# Fitting a Nanobody to a Bacillota Ferredoxin

How does a binder grip a surface where charged and oily groups sit side by side? This site on a ferredoxin from Bacillota sets acidic residues and lysines among isoleucines and a phenylalanine. Covering the oily groups is favorable, but polar groups stripped of water need new partners.

Target sequence: MGKQINLLYFSATDTTAKVLKGIAQGMGSQAKIYDITLPSGREKEISFDKNDLVIVGAPVYAGRIPAFITEYFSKVKGNNTAAVFIALYGNRDYDDALLELKDTFEKNGFVSVAAGAFIGEHSISRKIAYNRPDEEDIKIANNFGAGIMEKLEAVSDLSNIPAIGVKGNYPYRELHPMIPIKPDTNDDCIYCGICSESCPMAAISFDDPKEIDDTKCIRCNSCVKKCPQNAKEFNNEEMKKRAEVMIANLGHIRKEPELFI

Starting nanobody: QVQLQESGGGLVQPGGSLRLSCAASGFTVEDYFMSWVRQAPGEGREWVSSIGIVDGRTYYADSVKGRFTIARDNVKNTLYLLMDSLKSDDTAVYYCARFDLRLPPADASWGQGTQVTVSS

Co-folded model of the target and the binder:
Amino acid sequence: MGKQINLLYFSATDTTAKVLKGIAQGMGSQAKIYDITLPSGREKEISFDKNDLVIVGAPVYAGRIPAFITEYFSKVKGNNTAAVFIALYGNRDYDDALLELKDTFEKNGFVSVAAGAFIGEHSISRKIAYNRPDEEDIKIANNFGAGIMEKLEAVSDLSNIPAIGVKGNYPYRELHPMIPIKPDTNDDCIYCGICSESCPMAAISFDDPKEIDDTKCIRCNSCVKKCPQNAKEFNNEEMKKRAEVMIANLGHIRKEPELFI
Amino acid sequence: QVQLQESGGGLVQPGGSLRLSCAASGFTVEDYFMSWVRQAPGEGREWVSSIGIVDGRTYYADSVKGRFTIARDNVKNTLYLLMDSLKSDDTAVYYCARFDLRLPPADASWGQGTQVTVSS
Repeated sequence: MGKQINLLYFSATDTTAKVLKGIAQGMGSQAKIYDITLPSGREKEISFDKNDLVIVGAPVYAGRIPAFITEYFSKVKGNNTAAVFIALYGNRDYDDALLELKDTFEKNGFVSVAAGAFIGEHSISRKIAYNRPDEEDIKIANNFGAGIMEKLEAVSDLSNIPAIGVKGNYPYRELHPMIPIKPDTNDDCIYCGICSESCPMAAISFDDPKEIDDTKCIRCNSCVKKCPQNAKEFNNEEMKKRAEVMIANLGHIRKEPELFI
Repeated sequence: QVQLQESGGGLVQPGGSLRLSCAASGFTVEDYFMSWVRQAPGEGREWVSSIGIVDGRTYYADSVKGRFTIARDNVKNTLYLLMDSLKSDDTAVYYCARFDLRLPPADASWGQGTQVTVSS
């Protein structure tokens, strides 16, 4: 009897969700969605059992999984539960993030079946990994899903599943405090509330969408991409200069997904 | 299988009132960012009002603030727009829209619309 497929992810700009849905499509089964992108999605206690397969997805920030995401994931409980780990990164490097994701769930009753690092369009600039994940990435995700099902079908008991190793180091690379930076909001704003309702950090005031808490903002670009008036933009000069350096170093490079199965 | 069906439009005099309804099926209105959008003849679509997913907060365009009230009935799975103090420039086709905030706004689901005409 097949396992229930579950997608558990943080996906501020839909790139992580797109990959996970592509993997599930390759498995040929309907998936249950656990979207933790919004703060309300992180209030629930969730648990899984031996009849579940959980595909976990998270973005890479500075070579790590963001701390608030790992804090939530550390509370998710498994009970001999099959798991697949997906890190989405912006064409530089995922460093220790995939290992960190795997380690977090293995502490909580999950059995690692497979893992992958996929590329997504970088939040700092559209010129880095533009339009990733693209059609070719989704084909890779589809095939990965089929391969995971074959691996699971090859064993009668999850205790016999071949182990996986992923790239990365422990202790994980050092997290640095984020510099307080927020987008500006221009006069094209119509106060529709879309940005406030969709902010993964609840950083945008519901009373005035132009008021953004730069100590909460993670620069995910959600509000910039979702504003129907295109009224939000990052105008910080240091961020712009960093984007220029990153474009010069990464804008011409195409990286491919790395899979561990 | 997502369906939105607007009703309650009609002809009304300036200063009058109407209540629009949007019956929804295939999803739960409480779980989505639900909106009213209107389109006057020869013009683009204009956002009017929304009710959010966080505590049911309500949002209004400046042109309707204080005159219109958005509401939902979660038992009937229906969105409402109560329009008071109607003006001739409120004349438009009014659409109910469902936005999934995890997706781009272009992926919204729309009803067929209901005509509101404010004429002396």

All structures and binding effects here are predicted by computation, not measured at the bench. Residues are numbered sequentially along each chain, without an antibody scheme. Each mutant is built on and compared with the current lead, initially the starting nanobody.

## 1. F33T

Problem: What happens when F33T puts a small polar residue in CDR1?

Solution: Predicted binding is weaker. Phe33 lies against target Gly193, Ile194 and Glu197, whereas threonine only grazes Glu197. It is probably too short to cover this patch.

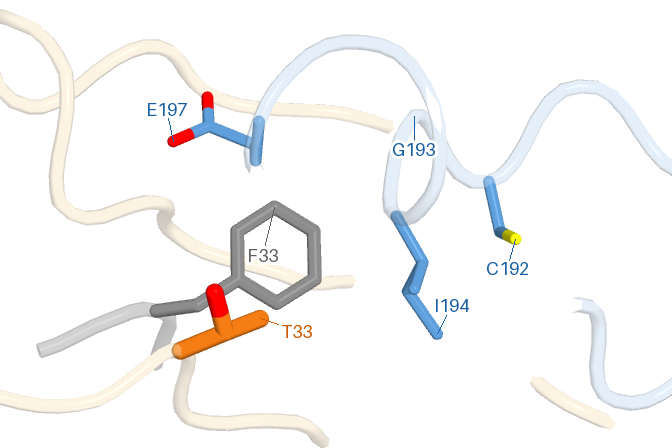
F33T beside target Gly193, Ile194 and Glu197, with the old side chain gray, the new one orange and target residues blue. The close-ups each come from a single predicted structure, whose polar contacts are dashed; the discussion ignores those that don't recur across predictions.

## 2. G52A+Y59W+L103V

Problem: How do G52A+Y59W in CDR2 and L103V in CDR3 fare together?

Solution: Predicted binding is far weaker, and the mutant cannot be placed reliably. In the current lead, Tyr59 covers target Cys192 and Gly193 and hydrogen-bonds to Glu197, while Gly52 and Leu103 hardly reach the target. Losing the tyrosine hydroxyl may matter, but no mutation is isolated.

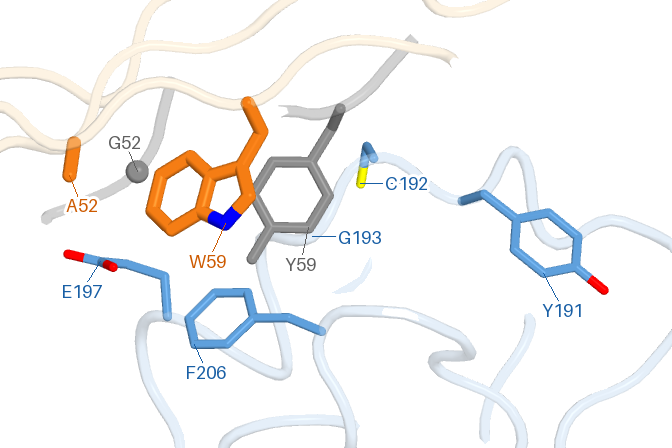
G52A+Y59W beside target Cys192, Gly193 and Glu197.

## 3. F33I+G52D+I53F

Problem: What does F33I+G52D+I53F do across CDR1 and CDR2?

Solution: It makes predicted binding much weaker, leaving no dependable pose. Binder Phe33, Gly52 and Ile53 all border target Glu197, the last through a backbone hydrogen bond. Aspartate could repel that carboxylate, though either accompanying mutation could also contribute.

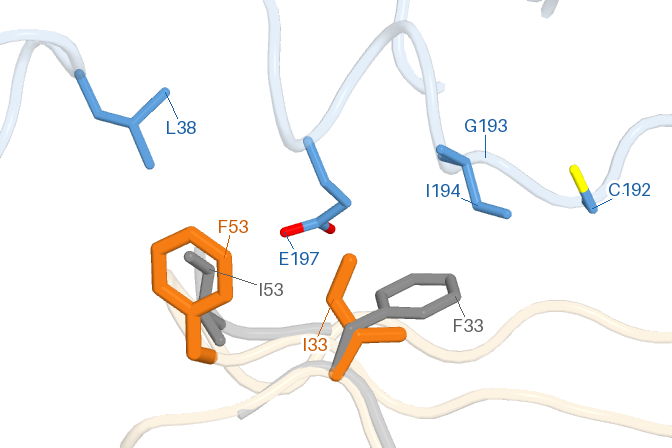
F33I+I53F laid onto the current lead's pose, near target Leu38, Ile194 and Glu197.

## 4. E30S+V54I+L103S

Problem: What follows from E30S+V54I+L103S, one mutation in each CDR?

Solution: Predicted binding is stronger, and this becomes the current lead. Ile54, one carbon larger than valine, keeps the backbone hydrogen bond to target Glu197 and the packing against Glu197 and Phe206. Binder position 30 still lacks a steady contact, Ser103 brushes target Asp14 and Lys226, and Leu101 newly meets target Ile194. Better hydrophobic packing is plausible, but the credit belongs to the set.

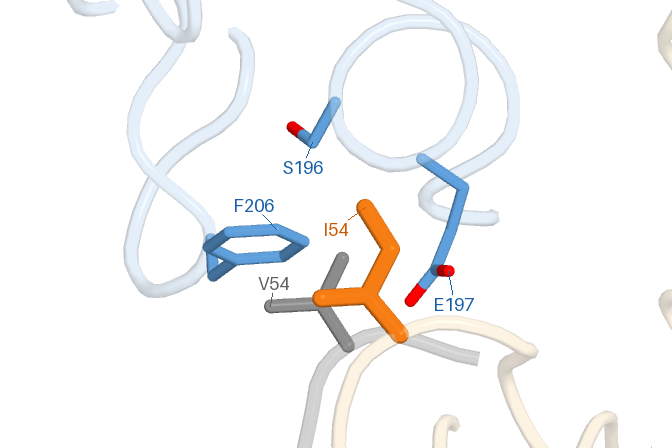
V54I beside target Ser196, Glu197 and Phe206.

## 5. P104T

Problem: What does P104T change in CDR3?

Solution: It strengthens predicted binding and is carried forward. Pro104 rests on target Thr13, Lys225 and Lys226. Threonine keeps the first two contacts and adds a hydrogen bond to the Thr13 backbone. Its polar groups apparently outweigh a new, potentially repulsive approach of binder Asp55 to target Glu197.

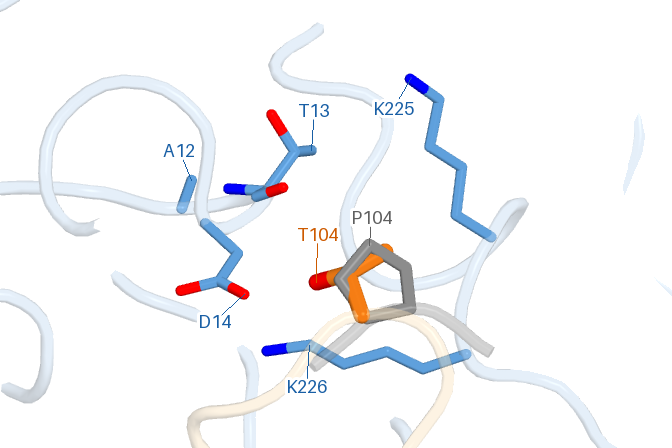
P104T beside target Thr13, Asp14, Lys225 and Lys226.

## 6. A106P

Problem: How does CDR3 respond to A106P?

Solution: Stronger predicted binding makes this the current lead. Ala106 has no lasting contact, but proline settles against target Lys226, as binder Thr104 now does too. The ring may both restrain the loop and cover the lysine's hydrocarbon stem.

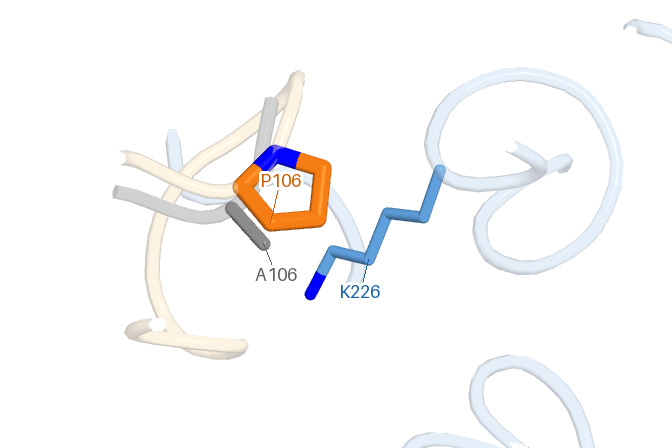
A106P beside target Lys226.

## 7. G52K+R57K+S103R

Problem: What comes of adding positive charge with G52K+R57K+S103R?

Solution: Predicted binding is far weaker, with no trustworthy pose. In the current lead, Arg57 lies on target Phe206 and forms a salt bridge with Asp207, while the Ser103 backbone hydrogen-bonds to target Asp14. Gly52 sits by target Glu197, where lysine may lack room despite its complementary charge.

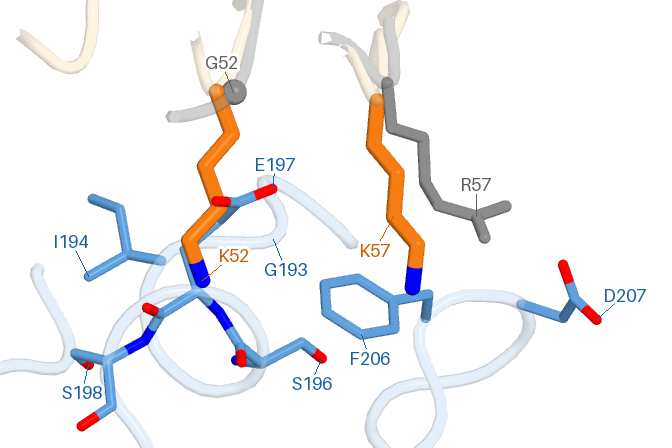
G52K+R57K laid onto the current lead's pose, near target Glu197, Phe206 and Asp207.

## 8. F33P+R57F+R102K

Problem: Where does F33P+R57F+R102K take the design?

Solution: Toward much weaker predicted binding. With no reliable pose, the cause is uncertain. The mutant gives up the ring covering target Ile194 and the charge pairing with target Asp207, both likelier losses than the glancing contacts of binder Arg102.

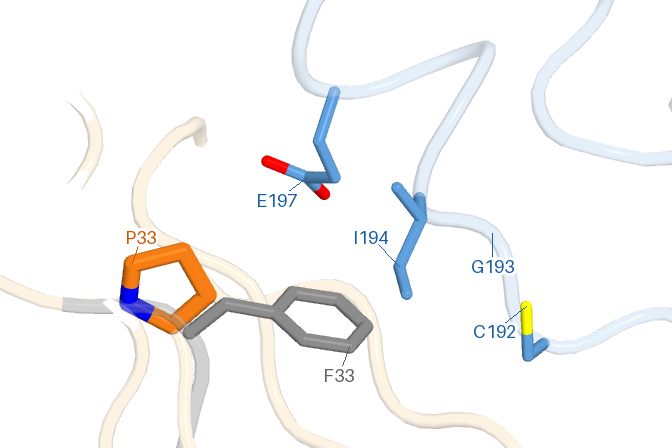
F33P laid onto the current lead's pose, near target Gly193, Ile194 and Glu197.

## 9. I54F+R57K+P105T

Problem: What should we expect from I54F+R57K+P105T?

Solution: Predicted binding is far weaker. Lys57 preserves arginine's contacts. Phe54 keeps target Phe206 and reaches target Leu38 and Ser40, but loses Glu197, hydrogen bond included. In CDR3, Thr105 makes no steady contact, Thr104 loses its bond to target Thr13, and Pro106 leaves target Lys226. Either loop could be responsible.

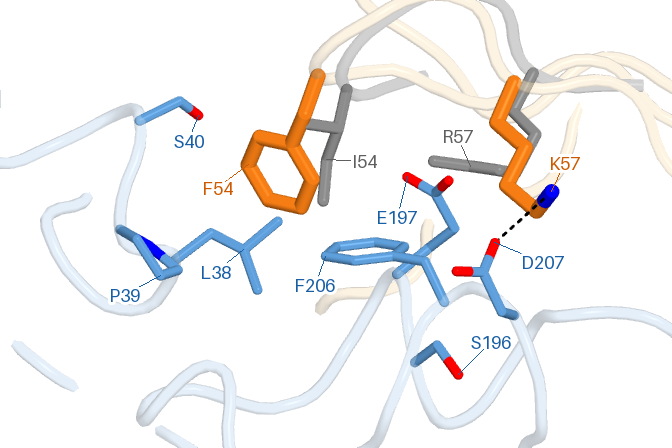
I54F+R57K beside target Leu38, Glu197, Phe206 and Asp207.

## 10. D107L

Problem: Does removing a CDR3 charge with D107L matter?

Solution: Predicted binding is about the same, so Asp107 stays. Neither side chain steadily touches the target, which probably explains the indifference.

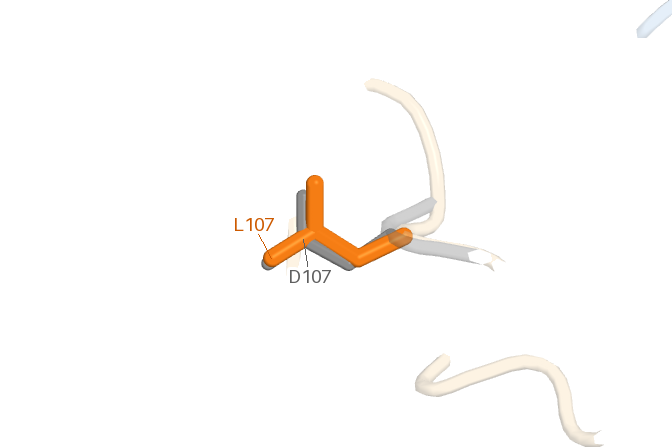
D107L, with no target residue close enough to draw.

## 11. P105L

Problem: What does P105L do in the same loop?

Solution: It weakens predicted binding. Pro105 only skims target Lys225, and leucine finds no steady partner. The Thr104 bond to target Thr13 and the Pro106 contact with target Lys226 both disappear, suggesting that Pro105 positions its neighbors.

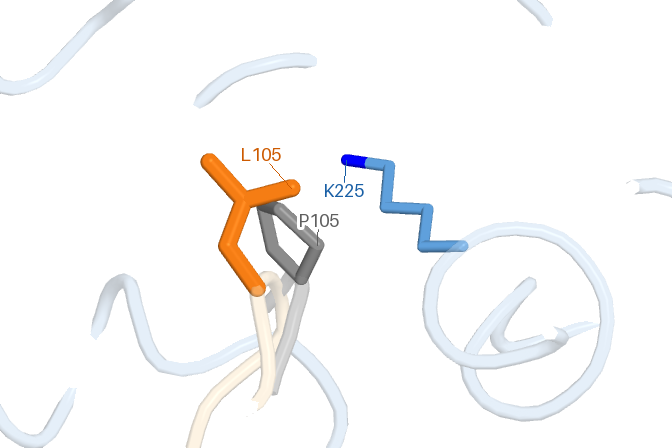
P105L beside target Lys225.

## 12. R102Y

Problem: How does R102Y, trading a CDR3 charge for a ring, turn out?

Solution: Predicted binding hardly changes, and the current lead stands. Arg102 lightly touches target Asp14, Asp35 and Lys226, whereas tyrosine lies against target Asp35, Thr37 and Leu38. Binder Thr104 loses its bond to target Thr13, so gain and loss may cancel.

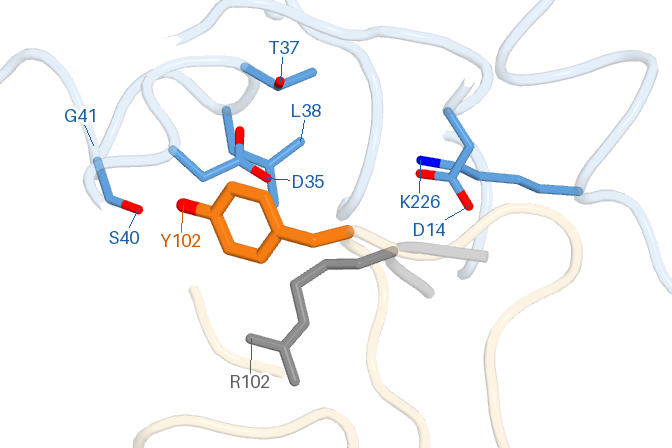
R102Y beside target Asp35, Thr37 and Leu38.

## 13. P105E

Problem: What if P105E brings an acid into CDR3?

Solution: Much weaker binding is predicted. Although proline sits by target Lys225, glutamate forms no lasting contact with it. Again Thr104 loses its bond to target Thr13 and Pro106 leaves target Lys226. Loop shape seems important, though the contacts do not explain why glutamate costs more than leucine.

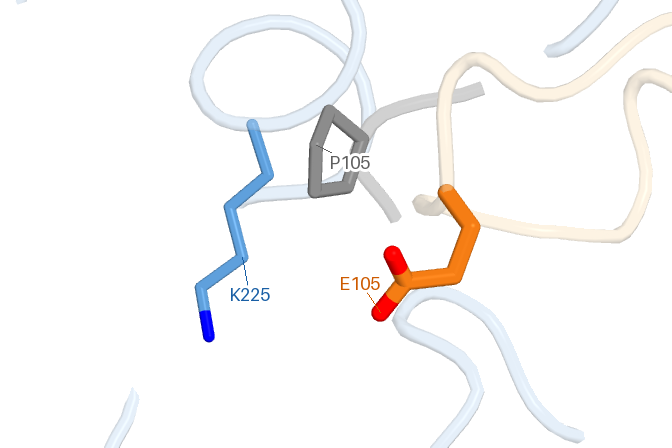
P105E beside target Lys225.

## 14. G56D+T104D+P106A

Problem: What is the effect of G56D+T104D+P106A?

Solution: Predicted binding is far weaker. Thr104 hydrogen-bonds to target Thr13 and Asp14 and rests on Lys225 and Lys226. Aspartate keeps none of this, perhaps repelled by Asp14. Ala106 also gives up target Lys226, while binder position 56 in CDR2 has no steady contact either way.

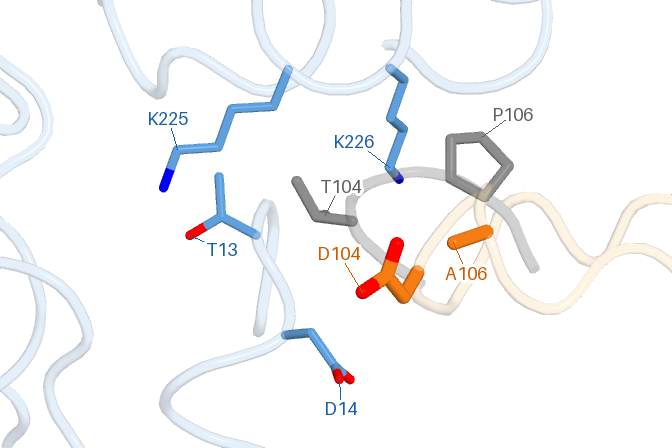
T104D+P106A beside target Thr13, Asp14, Lys225 and Lys226.

## 15. L101Q

Problem: How does L101Q, a polar swap of similar size in CDR3, behave?

Solution: Predicted binding becomes much weaker. The backbone hydrogen bond to target Lys226 survives, but leucine's packing against target Ile194 and Glu197 vanishes. An amide is probably a poor partner for that hydrocarbon surface.

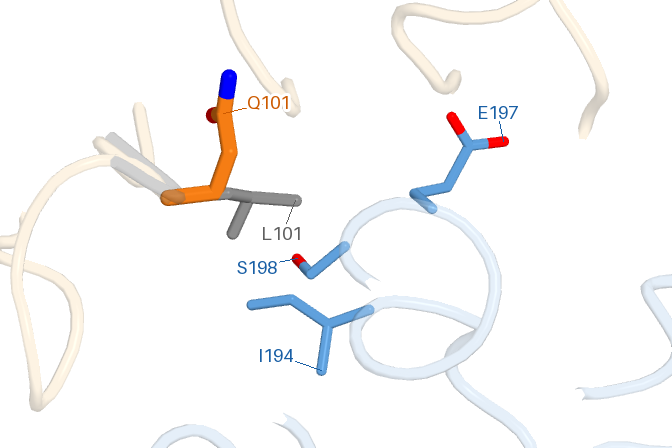
L101Q beside target Ile194, Glu197 and Ser198.

## 16. F33Y+G56D+F99Y

Problem: What do two hydroxyls and an acid do in F33Y+G56D+F99Y?

Solution: Predicted binding is stronger, and all three mutations are kept. Tyr33 still covers target Ile194 and Glu197 and adds a hydrogen bond to the Cys192 backbone. Binder positions 56 and 99 lack steady contacts before and after, so Tyr33 is the likeliest contributor, though it is not tested alone.

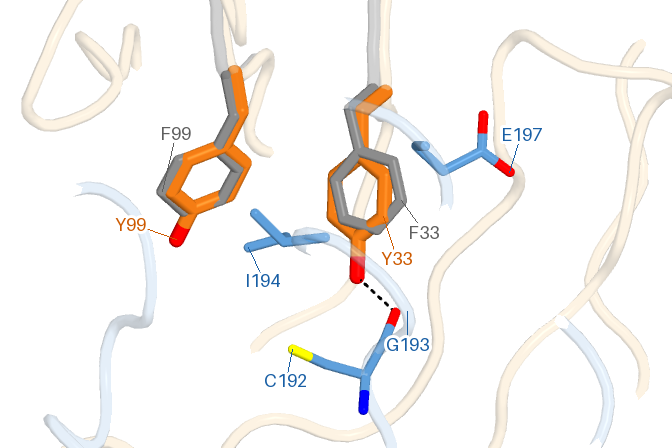
F33Y+F99Y with target Cys192, Ile194 and Glu197.

## 17. G52H+I54S+P106E

Problem: How does G52H+I54S+P106E compare?

Solution: Far weaker binding is predicted, and no pose is convincing. Histidine may crowd target Glu197, serine offers less surface to target Phe206, and glutamate replaces the ring resting on target Lys226. Their shares cannot be separated.

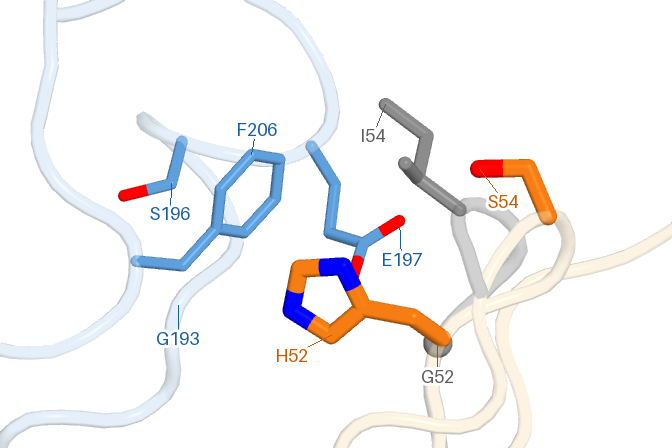
G52H+I54S laid onto the current lead's pose, near target Glu197 and Phe206.

## What this target wants from a binder

The best design is mutant 16, carrying E30S+F33Y+V54I+G56D+F99Y+L103S+P104T+A106P. Its predicted binding is far stronger than the starting nanobody's, and its interface is modelled with confidence.

Final sequence: QVQLQESGGGLVQPGGSLRLSCAASGFTVSDYYMSWVRQAPGEGREWVSSIGIIDDRTYYADSVKGRFTIARDNVKNTLYLLMDSLKSDDTAVYYCARYDLRSTPPDASWGQGTQVTVSS

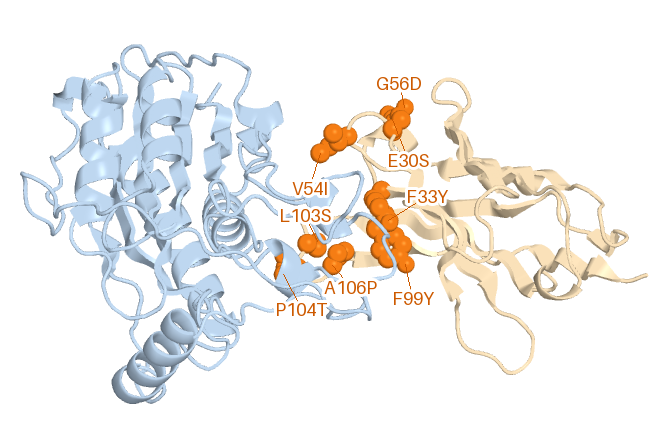
The final complex, with the target pale blue, the binder pale orange and side chains that differ from the start as orange spheres.

The predictions favor surrounding target Glu197 with hydrogen-bond donors, here Tyr59 and the backbones of Ile53 and Ile54. Hydrophobic packing frames them: an aromatic residue at 33 and leucine at 101 cover target Ile194, framework Trp47 covers target Ile190 and Cys192, and aliphatic Ile54 meets target Phe206. A positive side chain at 57 pairs with target Asp207. In CDR3, they favor small, polar Thr104 against target Thr13, followed by two prolines that appear to hold the loop against target Lys226.

They argue against shrinking binder residue 33, making 101 polar or replacing Pro105. Gly52 also seems worth keeping: every mutant that enlarges it lacks a reliable pose, although each carries other mutations too.